The target is a protein tyrosine phosphatase from Propionibacteriaceae. Its site is a patch of helices and loops that mixes aromatic and aliphatic side chains with charged ones, and the binder is a 119-residue nanobody.

Target sequence: MLNVDGLLNLRDLGGTPTRDGAVVLPGRLWRSENQTLLEPSALAALQEAGLSDVIDLRSNFEAQNSPSPFVRRPGVTYHHHSYFAGDSDAAVLAKALPWEGKQQQIRTGDENADTYLDYVHERPDSVLAAVRAIAHAPGAALVHCAVGKDRTGFTVALALGAVGVADDLIVEDYARTTAVIWEVAQRLWQDPTYAHRTNAVTAEHLAARPESMRAVLGYLDAEHGGVAPLLRGLGWTDADQDALAAHLLGS

Starting nanobody: QWQLVESGGGLVQAGGSLRLSCTASGFTSPPNVVGWYRQTAGNEREWVAFITLSGRAKYADSVKGRFTISRDNAKNTVYLQMNSLKPEDTAVYYCATNVYILNLRDDYWGQGTPVTVSS

Backbone model:
């Protein structure tokens, strides 16, 4: 079992079956909360367990104010891909009014799901780059955001969906975060970057609700034909697909 | 702790010029996108211009060719050079940025700097 001191939401997706009877290999896709408060021994333990790539989905502000301990760490490739339009010159320049008066588009009616679908609408470049970084990692790829729920959960759902993991298993993995999320958040409030959020975020808001991920996957099925067709619409190639299958499945 | 502070407003004759400054205080790095807005009494705030971290800019049609936005990232400061000013440019000018923390957008606004263009 993958476990290090200081991470509560760390897990390996290995052992997850696909619809076609393959199984996700251990040591290939990990997910967690951010690692900014880890002791050096915990960072070393992750690398000894096979960590090769960290895929940081935090905003520019989060990453700048609470830098990842992996940015300059030898032996680990650090990737930073913010999912927010305001963090990209190209995304901002494509708009006449980049942040003024924008209403969230209602797609599913689930607030979390509609936020996740906005990630791919607003930052298709980052979403694609994150899944590509998983596909091309030489060892374990660790995907994370601040608490390991939203940006992380969506990205893991895309990687697993792309290799044929059934929706129910994707939803089940997403929902596992609820058991630890309150304690993760309590630790997060100790970081000055996040401390002002203590009154704006509740345990109920933090829950990783199965219905939210079902709404995402249902939307992708209805509007795009599934995860793989969605990714292809963003520029995902046959080579990308082969790399992801090789990394996650050994095929 | 994190704040934006405008300066440089004042009274100017039509056809004149002013340079507004917006300094980001308490930010570890320069904000990615900074915009200027303006507001007259009884009206909604109107977007004027924005500049990205790399220095790329866009302008509202009403100010294009007369206003120039620029930035000095070493000073965490964004400037709005306003030339060929008209009485209709009279407003309180605000700079603004946004950041994302835990999937939530925080908007930071300056206090505003009044500009009056007399005819």
């Amino acid at each position: 079992m993958l476990n290090v001191d200081g991470l509560l939401n760390l897990r390996d997706l290995g052992g997850t079956p696909t619809r076609d009877g393959a199984v996700v290999l251990p040591g290939r896709l990990w997910r967690s909360e951010n690692q900014t408060l880890l002791e050096p021994s915990a960072l070393a333990a992750l690398q000894e367990a096979g960590l090769s790539d960290v895929i940081d989905l935090r905003s520019n502000f989060e990453a700048q104010n609470s830098p990842s301990p992996f940015v300059r760490r030898p032996g680990v490739t650090y990737h930073h891909h913010s999912y927010f339009a305001g963090d990209s010159d190209a995304a901002v320049l494509a708009k006449a009014l980049p942040w003024e008066g924008k209403q969230q588009q209602i797609r599913t009616g689930d607030e979390n799901a509609d936020t996740y679908l906005d990630y791919v609408h607003e930052r298709p470049d980052s979403v694609l780059a994150a899944v590509r970084a998983i596909a091309h990692a030489p060892g374990a790829a660790l995907v994370h955001c601040a608490v390991g729920k939203d940006r992380t959960g969506f990205t893991v759902a895309l990687a697993l969906g792309a290799v044929g993991v059934a929706d129910d298993l994707i939803v089940e993995d997403y929902a596992r975060t609820t058991a630890v999320i309150w304690e993760v958040a309590q630790r997060l409030w100790q970081d000055p970057t996040y401390a002002h959020r203590t009154n704006a975020v509740t345990a109920e808001h933090l829950a990783a609700r199965p219905e939210s991920m079902r709404a995402v996957l249902g939307y992708l099925d209805a509007e795009h034909g599934g995860v793989a067709p969605l990714l292809r619409g963003l520029g995902w190639t046959d080579a990308d697909q082969d790399a992801l299958a090789a990394h996650l499945l050994g095929s | 702790q994190w704040q934006l502070v405008e300066s440089g407003g004042g009274l100017v004759q039509a056809g004149g010029s002013l340079r507004l400054s917006c300094t980001a205080s308490g930010f570890t790095s320069p904000p990615n996108v900074v915009g200027w807005y303006r507001q007259t009494a009884g009206n909604e705030r109107e977007w004027v211009a924005f500049i990205t971290l790399s220095g790329r800019a866009k302008y509202a049609d009403s100010v294009k060719g007369r206003f120039t936005i620029s930035r000095d990232n070493a000073k965490n400061t964004v400037y709005l050079q306003m030339n060929s000013l008209k009485p209709e440019d009279t407003a309180v000018y605000y700079c603004a940025t946004n950041v994302y923390i835990l999937n939530l957008r925080d908007d930071y606004w300056g206090q505003g700097t009044p500009v009056t263009v007399s005819s």

All structures and binding outcomes here are computer predictions, not measurements. Residues are numbered sequentially along each chain, not by an antibody scheme.

At the start, CDR1 lies against target F61, Q64 and N65, CDR2 covers the target stretch from D89 to W99, and CDR3 reaches target F84, D150 and R197. Each round is compared with the working design, the best so far.

Round 1 makes the CDR3 replacements Y100S and L104W, which are predicted to leave a far poorer binder. Beforehand, binder Y100 rests against target F84 and G86, and binder L104 against target R197. Serine gives up an aromatic ring and tryptophan demands more room, but the variant cannot be placed reliably on the target, so the cause stays uncertain.

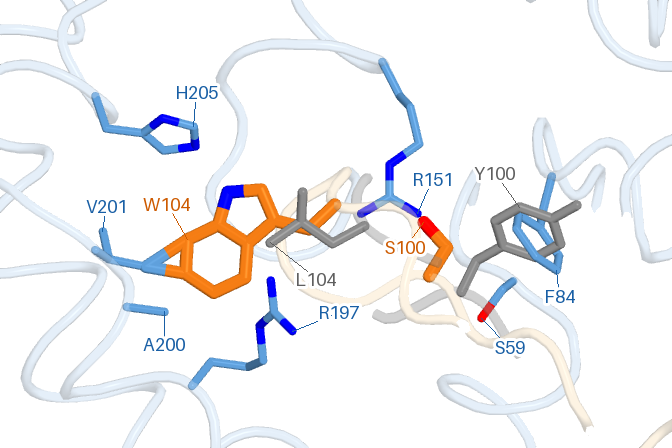
Y100S and L104W near target F84, R197 and V201, with old side chains gray, new ones orange and target residues blue. In every panel, a dashed line is a polar contact in that particular model; only those that persist from model to model count as bonds in the text.

Round 2 tries Y100L and L104Y, and the computed outcome is a loss. Binder L100 keeps the contacts of the old tyrosine, while binder Y104 reaches target V201 and hydrogen-bonds to target H205. However, binder positions 101 and 104 both lose backbone hydrogen bonds to target R197, and binder L102 leaves target W189. The added reach may not repay the disturbance along the loop.

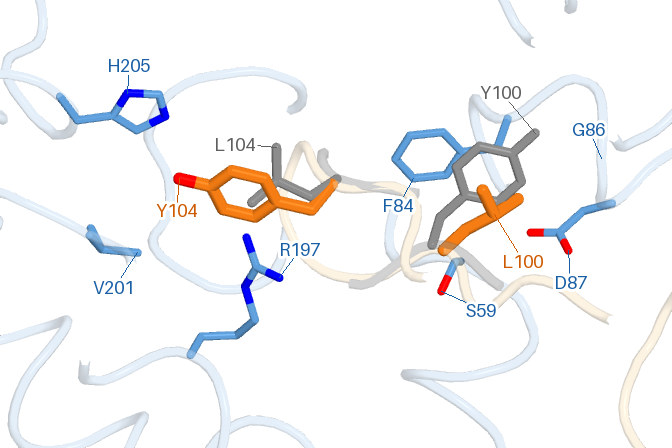
Y100L and L104Y with target F84, G86, R197, V201 and H205.

In round 3, with F27G in CDR1 and V99N in CDR3, predicted binding suffers. Both original side chains lie against target F61. Glycine hardly reaches that ring, and asparagine keeps the contact but offers a polar amide. The likely cost is poorer hydrophobic cover for F61, though the two replacements cannot be separated.

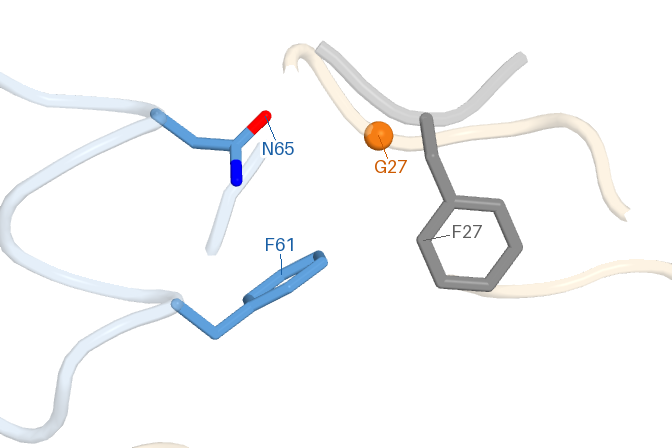
F27G beside target F61 and N65.

Round 4 pairs L53R in CDR2 with N103D in CDR3, and the modelled verdict is strongly unfavorable. Binder position 53 only grazes the target before and after. Binder N103 hydrogen-bonds to target Y119 and D150, whereas aspartate keeps only the first bond and puts a negative charge beside D150. Despite a new salt bridge to target R151, repulsion may outweigh the gain, and the nanobody shifts on the site.

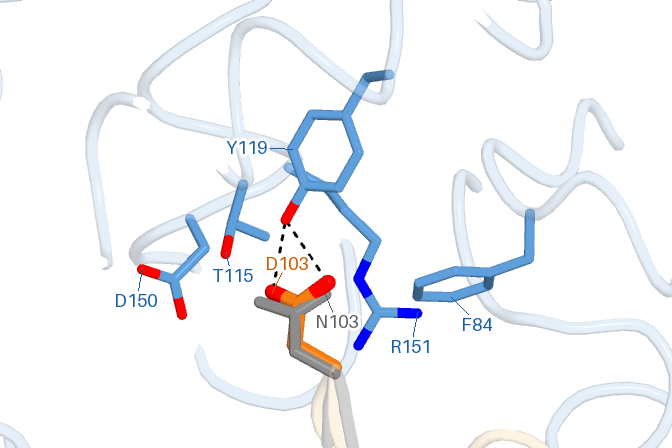
N103D among target Y119, D150 and R151.

Round 5 combines L53R with L104F, and the prediction is that they strengthen binding. Binder R53 just brushes target Q64 and D89, while binder F104 trades the leucine's contacts with target R197 for packing against target V201. That nonpolar pairing may help, although several hydrogen bonds disappear and the contacts explain the gain only partly. Since L53R is tolerated here, N103D looks like the culprit in round 4. L53R and L104F both enter the working design.

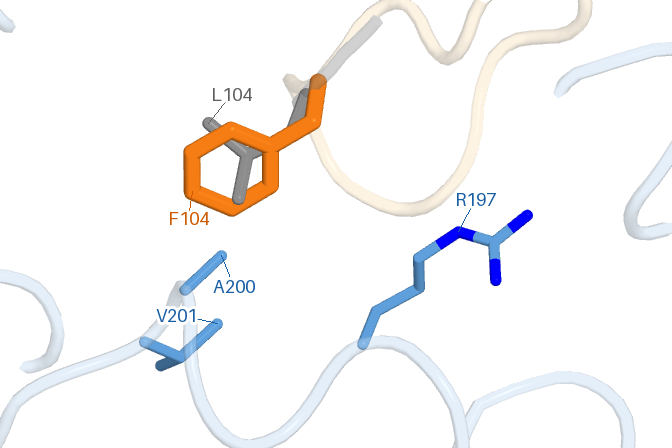
L104F beside target R197, A200 and V201.

In round 6, the variant with N32P and A57T is expected to bind less strongly than the working design. Binder N32, in CDR1, hydrogen-bonds to target N60 and D87. Proline has no polar side chain to do so and makes no lasting contact. Binder T57, in CDR2, merely skims target L93, so the missing polar links are the likelier cause.

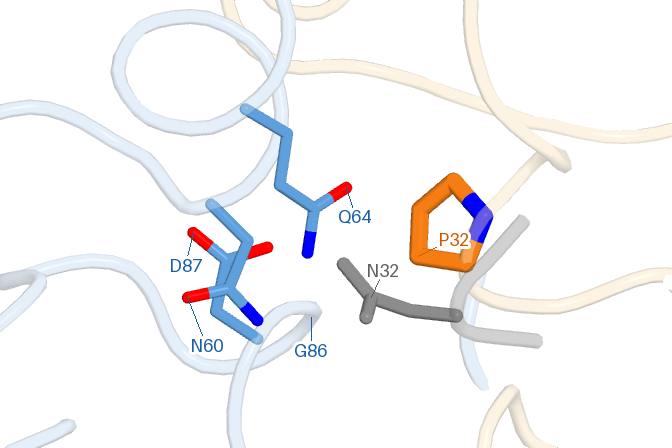
N32P near target N60, G86 and D87.

Round 7 brings S29G and S54D, which are predicted to make a better binder. In CDR1, glycine gives up packing against target Q64, but the backbone of neighboring binder P30 gains a hydrogen bond to it, perhaps because the loop bends more freely. In CDR2, binder D54 keeps a backbone bond to target D89 and packs against it, while losing the serine's side-chain bond and bringing like charges together. That is no obvious advantage, and neither replacement can be credited alone. Both are carried forward.

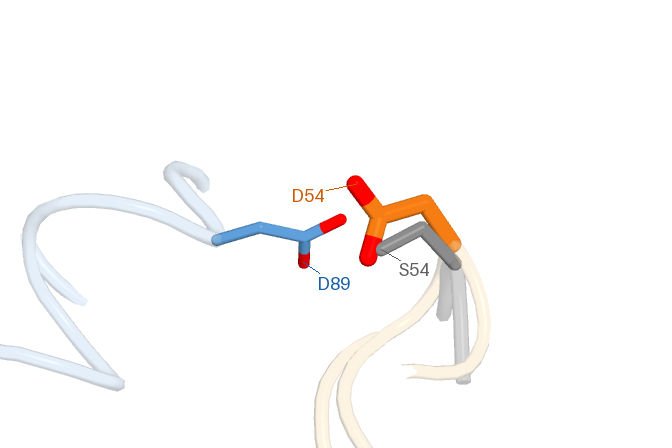
S54D next to target D89.

For round 8, P31L in CDR1 with N98F in CDR3, the computed outcome is a gain. Binder position 31 has no stable target contact with either residue. Binder N98 scarcely reaches target W99, whereas phenylalanine settles against target G86, P98 and W99. An aromatic ring suits the flat faces of proline and tryptophan and plausibly drives the gain, though L31 could act through loop shape. The working design takes both.

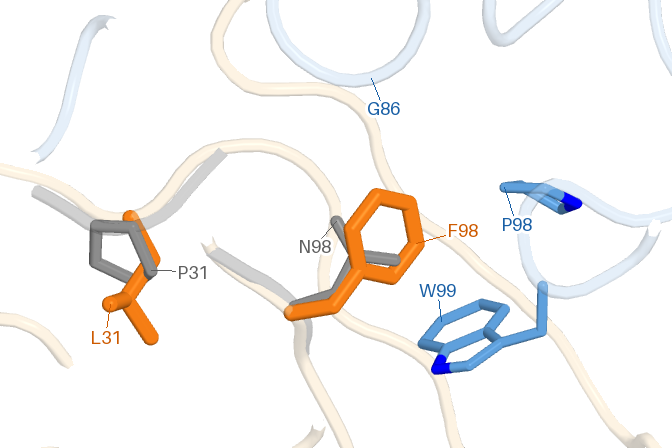
N98F and P31L, shown with target G86, P98 and W99.

In round 9, with the CDR1 replacements T28V and V34I, predicted binding is essentially unaffected. Binder V28 loses the threonine's hydrogen bond to target N65 but retains the packing there and the backbone bond to target Q64, suggesting that the hydroxyl is dispensable. Binder position 34 stays at the fringe of target W99. Neither replacement is kept.

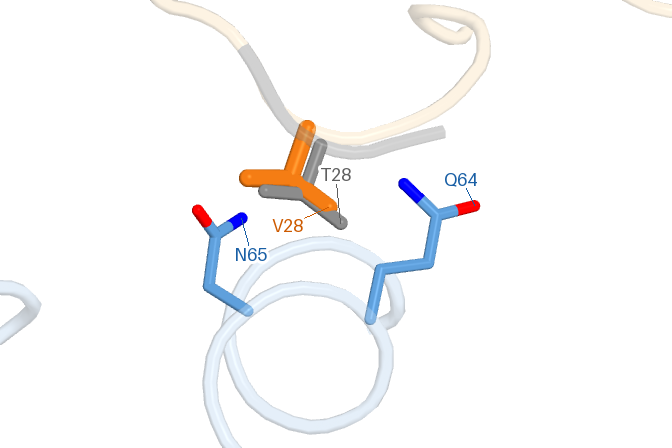
T28V beside target Q64 and N65.

Round 10 tests R53L and F98V, and the modelled verdict is heavily unfavorable. In the working design, binder R53 now hydrogen-bonds to target Q64 and, through its backbone, to target D89, and leucine loses both bonds. Binder V98 loses the ring's packing against target G86, P98 and W99. Either change could matter, but a short hydrophobic side chain appears unable to span the gap at position 98.

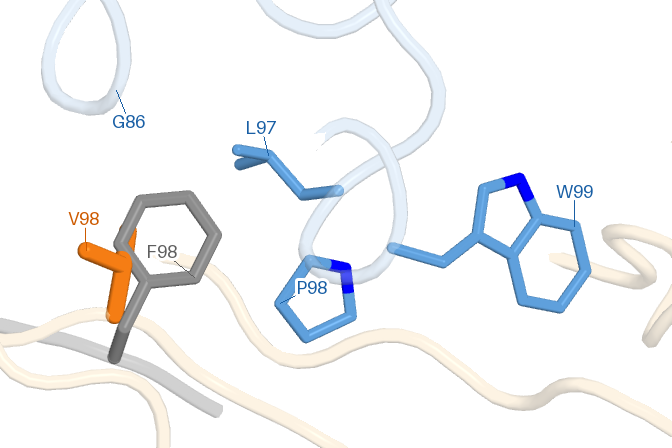
F98V facing target G86, P98 and W99.

Round 11 introduces F27D and V99W, and the prediction is that they weaken binding. Binder D27 abandons target F61. The binder's new tryptophan lies against target N60 and F61, but framework W2 of the binder loses its hold on target F61 and T193. As in round 3, breaking up the nonpolar group around F61 seems costly, and extra bulk does not rescue it.

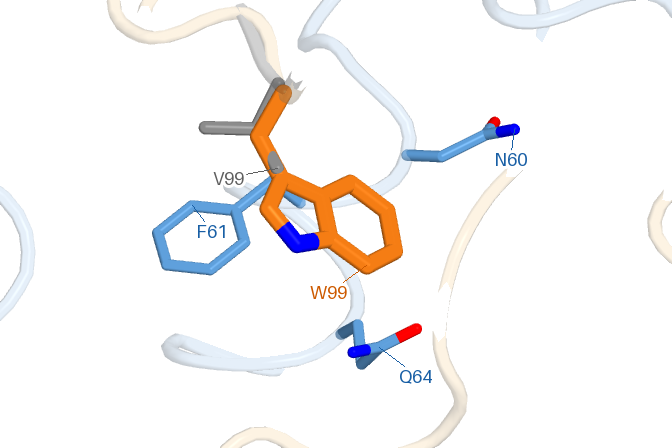
V99W near target N60, F61 and Q64.

In round 12, the CDR2 variant with T52K and K58L is expected to bind far less strongly than the working design. Binder T52 and K58 both lean on target L93, and K58 also hydrogen-bonds to its backbone. Their replacements leave L93 for target V92 and, in the leucine's case, target K95. Binder K52 and R56 gain salt bridges to target D89, so the close fit around L93 may be worth more than charge pairing.

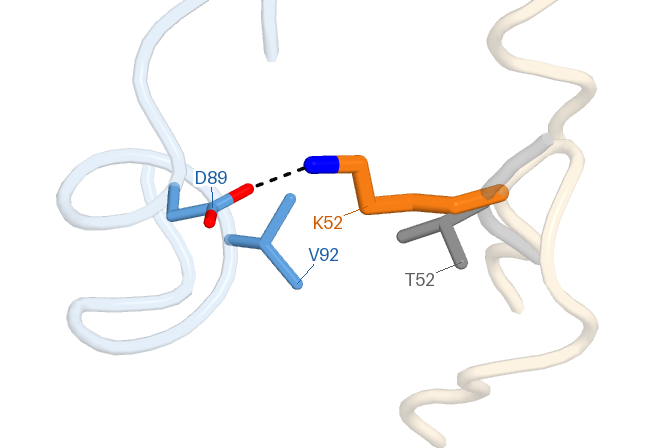
T52K with target D89 and V92, the old binder overlaid on the new pose.

Round 13 makes R56Y in CDR2 and R105S in CDR3, which are predicted to leave a much poorer binder. Binder R56 lies along target L93, while binder R105 packs against target W99 and K102 and hydrogen-bonds to the W99 backbone. Neither new residue holds a steady contact. Arginine probably serves here through its reach and packing surface, as neither one forms a salt bridge.

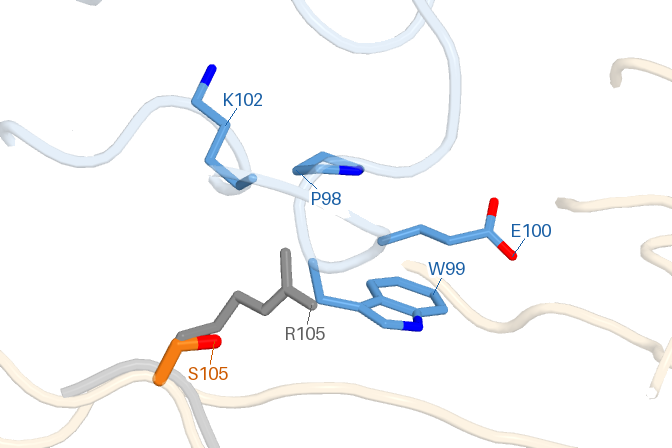
R105S near target W99, E100 and K102.

For round 14, D54S with Y100D, the computed outcome is a large loss. No dependable complex emerges, so only the old contacts offer clues. D54S restores a serine that previously sat comfortably by target D89. Y100D removes a ring packed against target F84, G86 and D87 and would put a negative charge near D87, making it the stronger suspect.

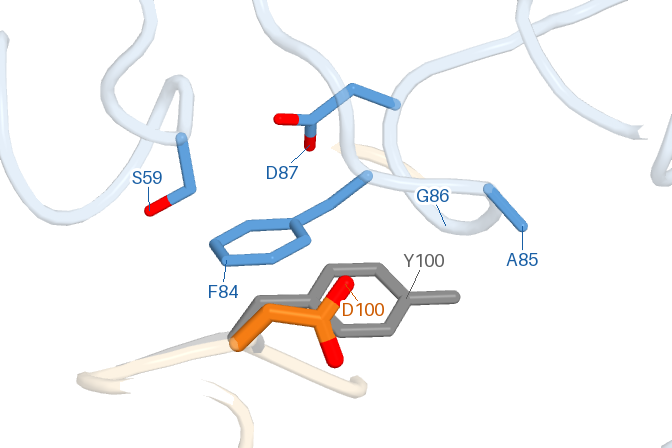
Y100D with target F84, G86 and D87.

The best design overall is the one from round 8, carrying S29G, P31L, L53R, S54D, N98F and L104F. It is predicted to bind far better than the starting nanobody, and its interface is modelled with confidence.

Final sequence: QWQLVESGGGLVQAGGSLRLSCTASGFTGPLNVVGWYRQTAGNEREWVAFITRDGRAKYADSVKGRFTISRDNAKNTVYLQMNSLKPEDTAVYYCATFVYILNFRDDYWGQGTPVTVSS

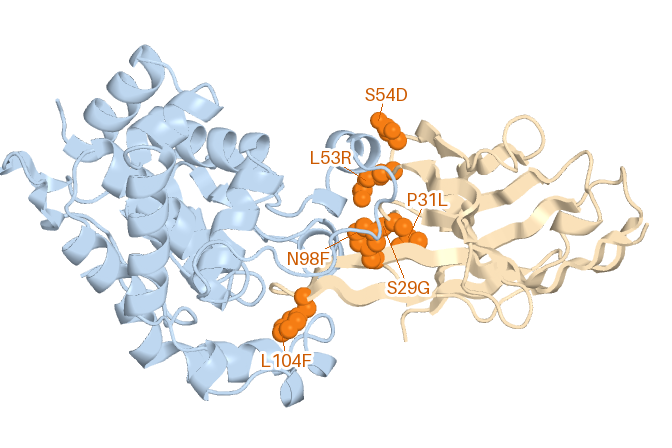
The whole final complex, with the target pale blue, the binder pale orange and side chains that differ from the start as orange spheres.

The predictions favor a binder that presents aromatic rings to this site: F98 against target P98 and W99, Y100 against target F84 and G86, F104 by target R197 and V201, and F27, supported by binder V99 and W2, on target F61. They also favor neutral amides at binder positions 32 and 103 for hydrogen bonding, a compact T52 with long R56 and K58 around target L93, and arginines at binder positions 53 and 105 to reach target Q64 and W99. Binder G29 and D54 are favored as a pair, while positions 28 and 34 tolerate conservative replacements.

Because replacements come in pairs, these single-position preferences remain inferences. On that footing, the predictions argue against small polar or acidic residues at binder position 100, an acid at 103, proline at 32, losing the rings at 27 or 98, and giving up established packing for a new salt bridge.